# Designing a minibinder against a DUF6875 domain-containing protein

The target is a DUF6875 domain-containing protein from Streptosporangiaceae.

Target sequence: MIRHPDRDDLVLFEMGDLGLTPPPEAAGHLPVLRTVREWMGDYLCRPLPELGRRGAVCPYTSTSMDKGRTFLAVRPGHPADPEEVVHSVRPYREWFMRLAPAGEALSIYTTLMILFPDARREDLPAIDAAQAALKASYVSEGLMIGEFHPGPPDKPGLWNPDLRPLSSPVAMLVIRRMVATDFPFLRDDDDHVRSYLSWFGDEVPSHLRESVRAAAESLS

Starting binder, the first template: GISLKIIRTLQYGLDELYDAGFSSSEITKVFDEVIKLISENKDKSDDEVVKLIKKKMKEIMKSR

In silico complex, binder last:
Amino acid sequence: MIRHPDRDDLVLFEMGDLGLTPPPEAAGHLPVLRTVREWMGDYLCRPLPELGRRGAVCPYTSTSMDKGRTFLAVRPGHPADPEEVVHSVRPYREWFMRLAPAGEALSIYTTLMILFPDARREDLPAIDAAQAALKASYVSEGLMIGEFHPGPPDKPGLWNPDLRPLSSPVAMLVIRRMVATDFPFLRDDDDHVRSYLSWFGDEVPSHLRESVRAAAESLS
Amino acid sequence: GISLKIIRTLQYGLDELYDAGFSSSEITKVFDEVIKLISENKDKSDDEVVKLIKKKMKEIMKSR
């Protein structure tokens, strides 16, 4: 567990905190935290053939957990207002950037998951709206913010447009650094493409190289 | 910190291994080996370190 340097009320739980001797701050949240850990192992770390590609749903999650780079925050209450959700998330962006600086190699494995365990089904659109409102300011800094929840979010799978892969048992917003394989999530917005190119330049995976080049040529 | 040029080279190499069908466990081992390589070559220029990383990635790819 780590505590925010300026906010005594803000803590991040780590995978090691969910074991036999959890910190007192985790005690009331252990069922939710353990549910998320199991979901990460059972879903994110496993292949999903319906996606139409090889490998795990998230290729970084297993290493993130193994290297102690997964951080969990718990936000109690009903996240019913997208502006209040955006405000509640704001302290975690700066904290994340201190935990995962661009000049450190481990930063691609650092993940900060903001959990909303009391979210009701009617609250889920506010989480989606908060993610949409936050995305541009995260992408401009070389970050990604994503939503997962039981709905699931109306965000189709890349290779299977009928699949909704952002399914989780607990509503959450997830902060991580942008990686080169994120281009498909960024290709439809010129400002996102500009940010992607500023971070990766011509160092892109071979299977994305043509689509990245085409998007760069389309910029005015 | 490590230069962004070196970090991008590492990320590119890891993504190429993923695309070639390497498991997350195998890629994590490669990550650790490259971090050690970088730490052992702090006296070299960024361009020299980039060349060493690319050479190591090619050797790993060939051994598969």
């Amino acid at each position: 567990m780590i505590r925010h340097p300026d906010r005594d009320d803000l803590v991040l739980f780590e995978m090691g905190d969910l074991g036999l001797t959890p910190p007192p701050e985790a005690a009331g949240h252990l069922p939710v935290l353990r549910t998320v850990r199991e979901w990460m192992g059972d879903y994110l770390c496993r292949p999903l053939p319906e996606l139409g590609r090889r490998g795990a749903v998230c290729p970084y999650t297993s290493t993130s957990m193994d290297k102690g780079r997964t951080f969990l925050a718990v936000r109690p209450g009903h996240p019913a207002d997208p502006e209040e959700v955006v405000h509640s998330v704001r302290p975690y962006r700066e904290w994340f950037m201190r935990l995962a600086p661009a000049g450190e190699a481990l930063s691609i494995y650092t993940t900060l998951m903001i959990l909303f365990p009391d979210a009701r089904r009617e609250d889920l659109p506010a989480i989606d709206a908060a993610q949409a409102a936050l995305k541009a300011s995260y992408v401009s800094e070389g970050l990604m913010i994503g939503e997962f929840h039981p709905g699931p979010p109306d965000k189709p799978g890349l290779w299977n447009p009928d699949l909704r892969p952002l399914s989780s048992p607990v509503a959450m917003l997830v902060i991580r650094r942008m990686v080169a394989t994120d281009f498909p999530f960024l290709r439809d917005d010129d400002d996102h493409v500009r940010s992607y190119l500023s971070w990766f330049g011509d160092e892109v995976p071979s299977h994305l190289r043509e689509s990245v080049r085409a998007a760069a040529e389309s910029l005015s | 910190g490590i230069s962004l040029k070196i970090i991008r080279t590492l990320q590119y190499g890891l993504d190429e291994l993923y695309d070639a069908g390497f498991s997350s466990s195998e890629i994590t081992k490669v990550f650790d080996e490259v971090i050690k390589l970088i730490s052992e070559n702090k006296d070299k220029s960024d361009d020299e370190v980039v060349k060493l990383i690319k050479k190591k990635m090619k050797e790993i790819m060939k051994s598969r």

All structures and binding outcomes described here are computed predictions, not measurements.

## Glu16→Lys/Tyr18→Leu

Problem: What happens when the binder's first helix trades an acid for a base and a tyrosine for leucine?

Solution: The variant is predicted to be strongly deleterious, with no reliable placement on the target. In the template, Glu16 hydrogen-bonds to target Ser206's backbone, while Tyr18 bonds to target Arg53 and rests against Gly55 and Pro59. Either loss could matter.

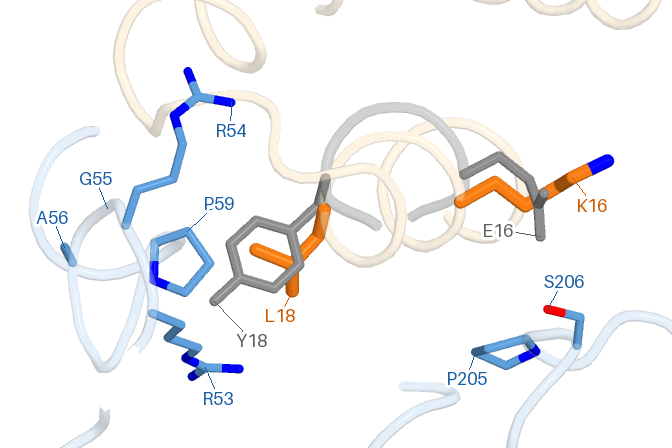
Tyr18→Leu and Glu16→Lys near target Arg53, Pro59 and Ser206, with old side chains gray, new ones orange and target residues blue. Only one of the repeated predictions is pictured each time, with dashes for its possible hydrogen bonds; the text counts only contacts that most of the models share.

## Arg8→Met/Thr9→Val/Leu10→Pro/Asp19→Leu

Problem: How does this helix respond to more nonpolar residues?

Solution: The computed result is highly unfavorable, and the binding mode is uncertain. Arg8 had packed against target Trp199, and Asp19 had bonded to target His207. Positions 9 and 10 only grazed the target, but a mid-helix proline may disrupt the fold.

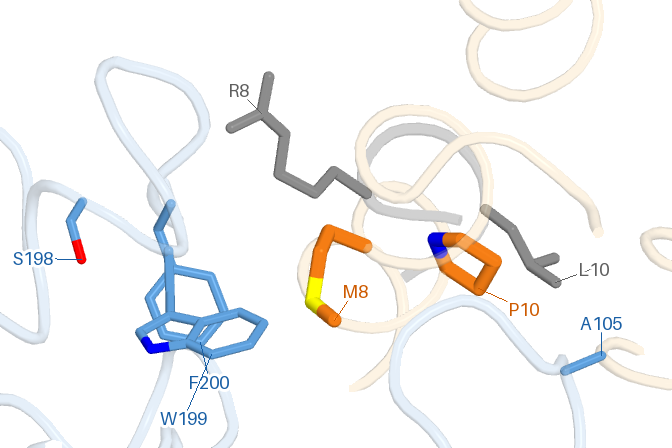
Arg8→Met and Leu10→Pro near target Ala105, Trp199 and Phe200.

## Ile7→Phe/Tyr12→Trp/Ile27→Lys/Asp32→Ala

Problem: Do larger aromatics suit the first helix, alongside charge changes in the second?

Solution: This combination is predicted to be severely deleterious, leaving no dependable complex. It removes Asp32's salt bridge with target Lys67 and Tyr12's hydrogen bond to target Arg209, but no single edit can be blamed.

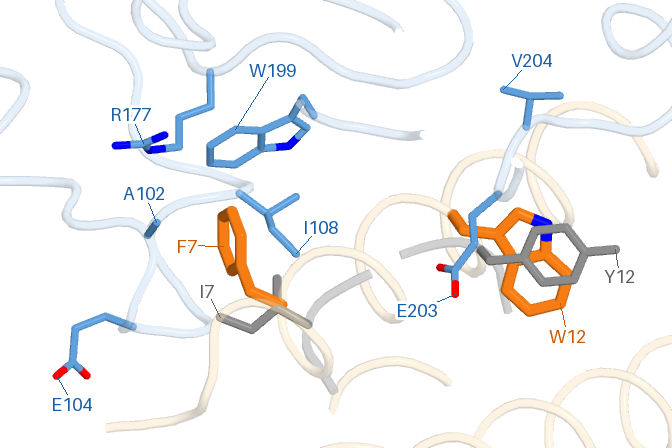
Ile7→Phe and Tyr12→Trp near target Glu104, Ile108, Trp199 and Glu203.

## Ile2→Met/Gln11→Asn

Problem: What follows from two conservative edits?

Solution: They are computed to be very unfavorable, and the binder finds no convincing position. Ile2 bonded to target Gly103 through its backbone, and Gln11 touched target Ile108. These contacts do not explain so large an effect.

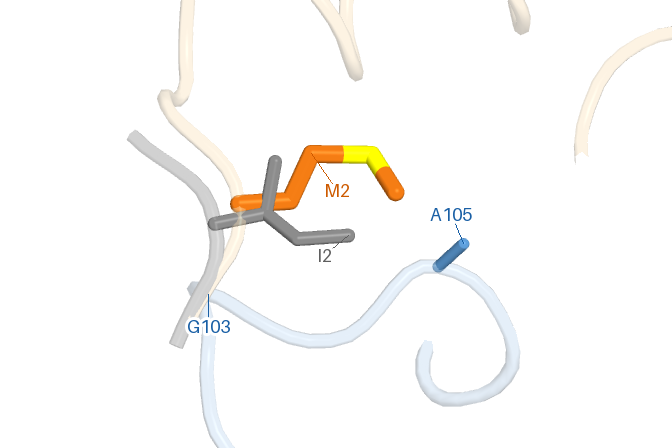
Ile2→Met beside target Gly103 and Ala105.

## Ile2→Phe/Glu16→Ala/Tyr18→Leu

Problem: Can an aromatic in the opening loop offset smaller side chains at 16 and 18?

Solution: The variant is predicted to be deleterious. Phe2 keeps the backbone bond and adds packing against target Ala105. However, Ala16 loses target Ser206, and Leu18 retains only target Pro59, suggesting that the lost polar contacts outweigh the gain.

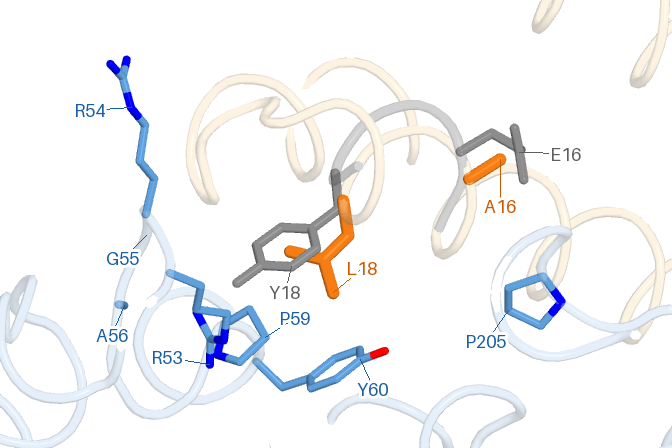
Tyr18→Leu and Glu16→Ala near target Arg53, Pro59 and Pro205.

## Gly1→Ser/Ile7→Met/Tyr12→Val/Asp19→Glu

Problem: What if position 12 shrinks while 1, 7 and 19 lengthen?

Solution: The edits are computed to be favorable, and this variant becomes the template. Val12 gives up the bond to target Arg209 but packs against Glu203, Val204 and Pro205. Met7 reaches target Ala105, Ser1 meets Gly103, and Glu19 rests against His207. Binder Arg8 and Asp15 also gain packing, so the helix may sit more snugly.

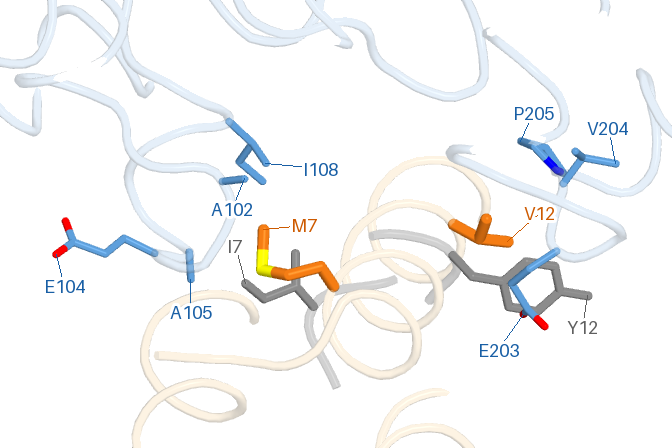
Tyr12→Val and Ile7→Met near target Glu104, Ala105, Val204 and Pro205.

## Arg8→Asn/Val12→Tyr/Tyr18→Leu

Problem: How does tyrosine at 12 fare with shorter residues at 8 and 18?

Solution: A strongly deleterious effect is predicted. Tyr12 regains its bond to target Arg209, but Asn8 loses target Ser198 and Phe200, and Leu18 loses Gly55 and Ala56. The restored bond apparently cannot compensate.

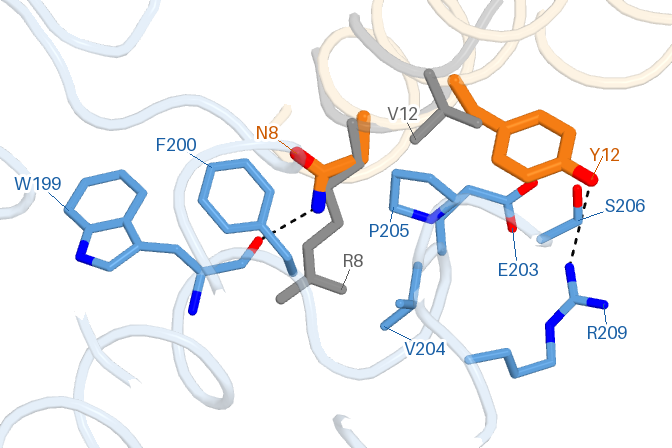
Val12→Tyr and Arg8→Asn near target Trp199, Glu203 and Arg209.

## Arg8→Ile/Leu10→Val/Ile35→Trp

Problem: What do branched residues in the first helix and tryptophan in the second achieve?

Solution: Together they are computed to be highly unfavorable. Ile8 keeps its predecessor's packing but drops the bonds to the backbone of target Ser198 and Trp199. Val10 loses a faint contact with target Ala105, while Trp35 touches only that alanine, as isoleucine did. Its bulk may fit poorly there.

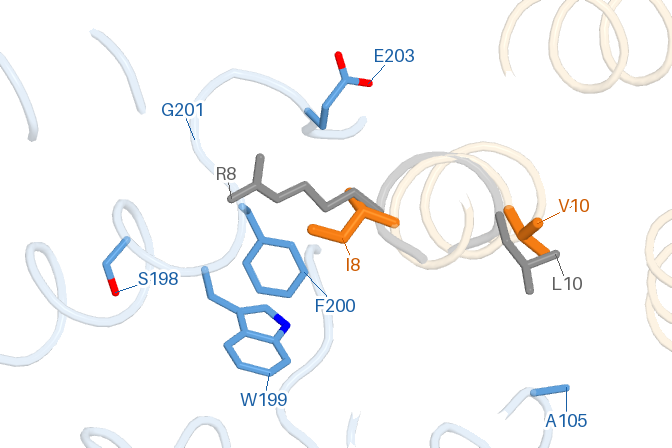
Arg8→Ile and Leu10→Val near target Ala105, Trp199 and Phe200.

## Gln11→Ser/Glu16→Arg

Problem: What is the effect of a small residue at 11 and a positive one at 16?

Solution: The pair is predicted to be neutral, so the template stays. Ser11 exchanges target Tyr60, Val179 and Phe200 for Ile108, which binder Met7 and Leu10 also reach. Arg16 bonds to target Val204's backbone but approaches the like-charged Arg209. Gains and losses seem to cancel.

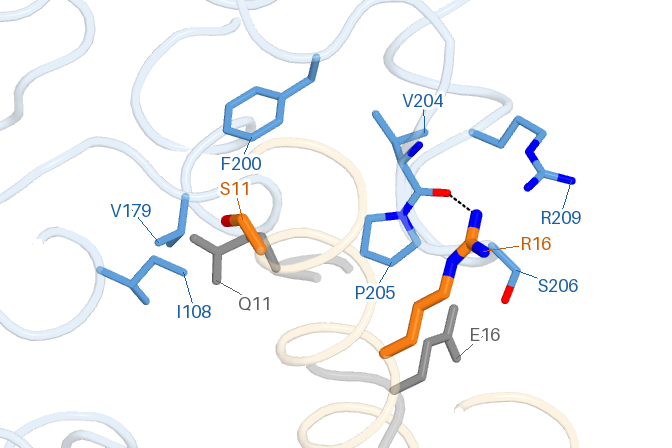
Gln11→Ser and Glu16→Arg near target Ile108, Val204 and Arg209.

## Asp15→Glu/Glu16→Lys

Problem: What about a longer acid beside a reversed charge?

Solution: The computed outcome is unfavorable. Glu15 keeps the bond to target Tyr60 and adds one to Ala180's backbone. Lys16, however, makes no lasting contact, and binder positions 12, 15 and 16 all release target Pro205, which may explain the decline.

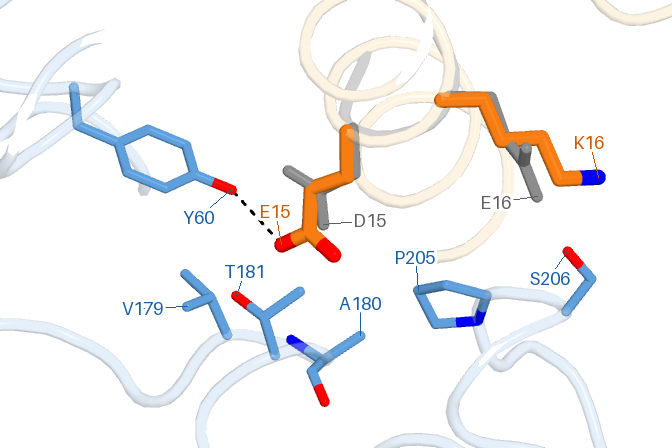
Asp15→Glu and Glu16→Lys near target Tyr60, Ala180 and Pro205.

## Met7→Phe/Asp15→Glu

Problem: How does the longer acid fare with an aromatic at 7?

Solution: This pairing is predicted to be beneficial and becomes the template. Met7 touched target Glu104 and Ala105; Phe7 also reaches Ala102, Ser107, Ile108, Arg177 and Trp199, apparently filling a pocket. Glu15 trades target Tyr60 for hydrogen bonds with Ala180 and Thr181. Both residues appeared in unfavorable variants earlier, so context evidently matters.

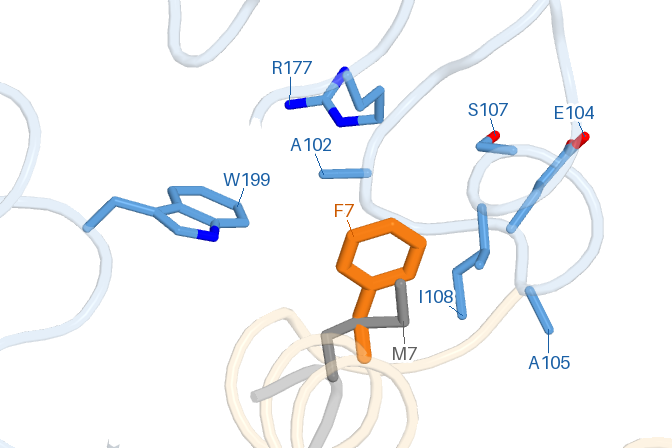
Met7→Phe among target Ala102, Ile108, Arg177 and Trp199.

## Phe7→Val/Asp32→Ala

Problem: What happens when positions 7 and 32 both shrink?

Solution: The change is computed to be strongly unfavorable. Val7 leaves the pocket and touches only target Gly103, while Ala32 cannot form the salt bridge with target Lys67. Both losses plausibly contribute.

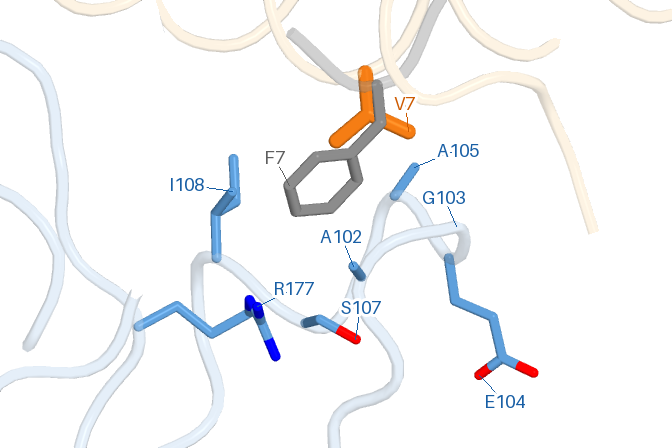
Phe7→Val near target Gly103, Ala105 and Ile108.

## Leu4→Pro/Glu16→Lys/Ile27→Ala

Problem: How does a proline early in the first helix combine with lysine at 16 and alanine at 27?

Solution: The variant is predicted to be beneficial and is the new template. Pro4 releases target Ala102 but keeps Trp199, and proline is generally tolerated at a helix's start. Lys16 stays against target Pro205 despite nearby Arg209, and Ala27 gives up only a faint contact. Binder Glu15 regains target Tyr60, and Tyr18 bonds to target Pro59's backbone, so the gain may be indirect.

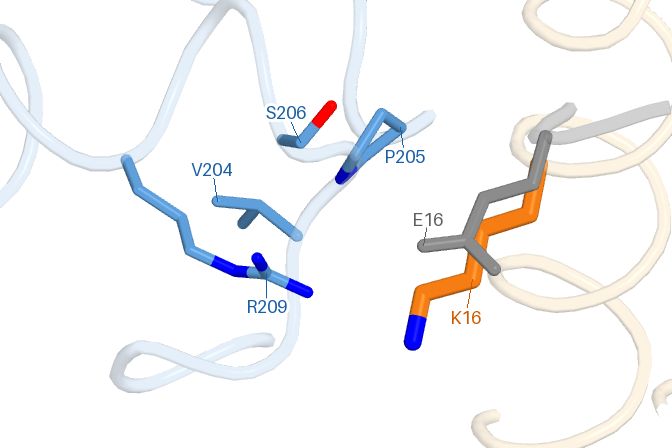
Glu16→Lys near target Pro205, Ser206 and Arg209.

## Tyr18→Arg/Phe31→Leu

Problem: What results from replacing an aromatic on each helix?

Solution: The prediction is severely deleterious. Arg18 loses the bond to target Pro59 and brings positive charge near Arg53. Phe31 had covered target Lys67, Ala105, Leu106 and Tyr109, whereas Leu31 reaches only Tyr109. Repulsion and lost packing are both likely costs.

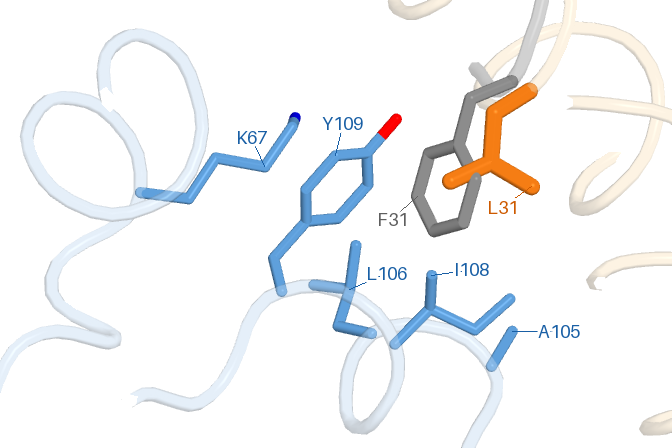
Phe31→Leu near target Lys67, Leu106 and Tyr109.

## Ile2→Ser/Gln11→Met/Glu19→Lys

Problem: What if position 2 turns polar, 11 nonpolar and 19 positive?

Solution: These edits are computed to be very unfavorable. Met11 packs broadly but forfeits hydrogen bonds to target Met178 and Trp199. Lys19 loses the bonds to target Ser206 and His207, and Ser2 loses its backbone bond to Gly103. Extra packing does not seem to replace them.

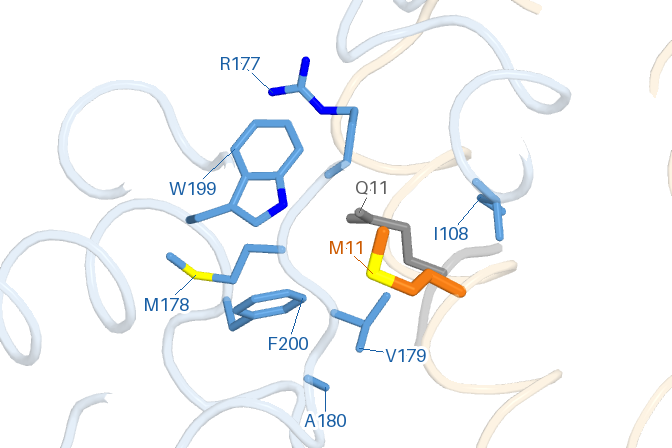
Gln11→Met among target Ile108, Met178, Val179 and Phe200.

## Arg8→Ile/Glu19→Ser

Problem: What comes of shortening and neutralizing positions 8 and 19?

Solution: The predicted effect is neutral, and the template stands. Ile8 loses a bond to target Trp199's backbone but packs against Trp199, Phe200 and Glu203. Ser19 only brushes target His207. Glu19's hydrogen bonds thus appear dispensable here, and the earlier setback with Ile8 may stem from its companion edits.

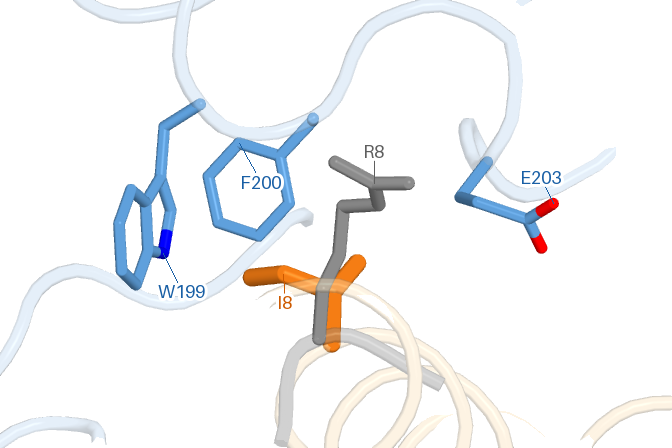
Arg8→Ile beside target Trp199, Phe200 and Glu203.

## Phe7→Ile/Leu10→Arg

Problem: How does isoleucine at 7 fare with a charge at 10?

Solution: The pair is predicted to be strongly deleterious, with no trustworthy placement on the target. It removes the pocket-filling ring and puts a charge where Leu10 met hydrophobic target Ile108; either could be responsible.

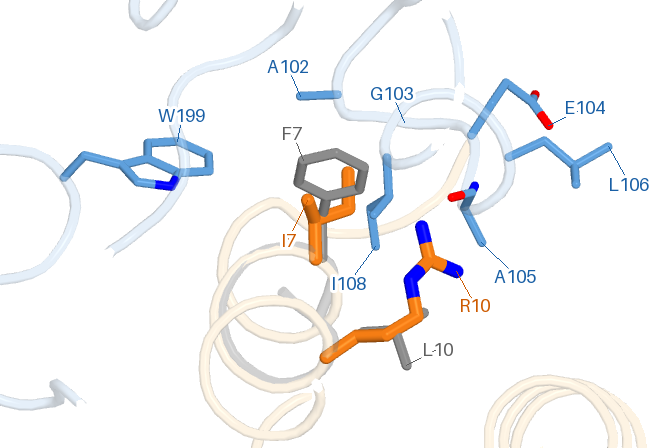
Phe7→Ile and Leu10→Arg, overlaid on the template's pose, near target Ala105, Ile108 and Trp199.

## What the predictions favor

The best design carries Gly1→Ser/Leu4→Pro/Ile7→Phe/Tyr12→Val/Asp15→Glu/Glu16→Lys/Asp19→Glu/Ile27→Ala. It is computed to be far more favorable than the start, with a confidently modelled interface.

Final binder: SISPKIFRTLQVGLEKLYEAGFSSSEATKVFDEVIKLISENKDKSDDEVVKLIKKKMKEIMKSR

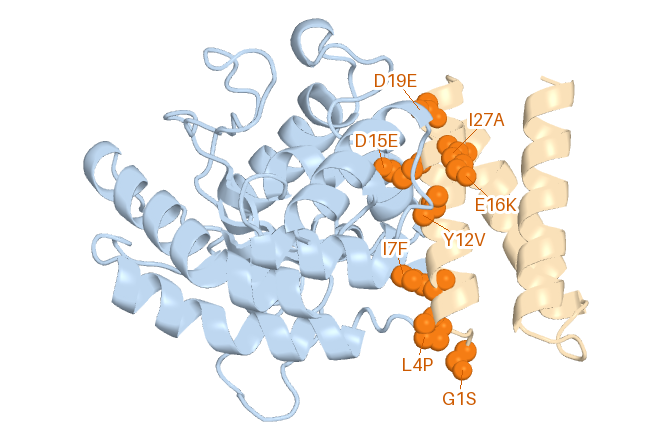
The final complex, with the target pale blue, the binder pale orange and side chains that differ from the start as orange spheres.

Since edits always came in groups, preferences at single positions are inferences. The predictions favor a hydrophobic center: binder Phe7 in the pocket bounded by target Ile108, Arg177 and Trp199, Leu10 and Leu14 against Ile108, and Phe31 over Leu106 and Tyr109. A compact valine suits binder position 12.

Around this center, they favor polar partners: binder Glu15 for target Tyr60 and Thr181, Tyr18 for Pro59, Asp32 for Lys67, and Ile2's backbone for Gly103. Binder positions 8, 11, 16 and 19 accept some substitutions, depending on context.

The predictions argue against shrinking Phe7 or Phe31, replacing Tyr18, removing Asp32's charge, or putting proline or arginine at binder position 10.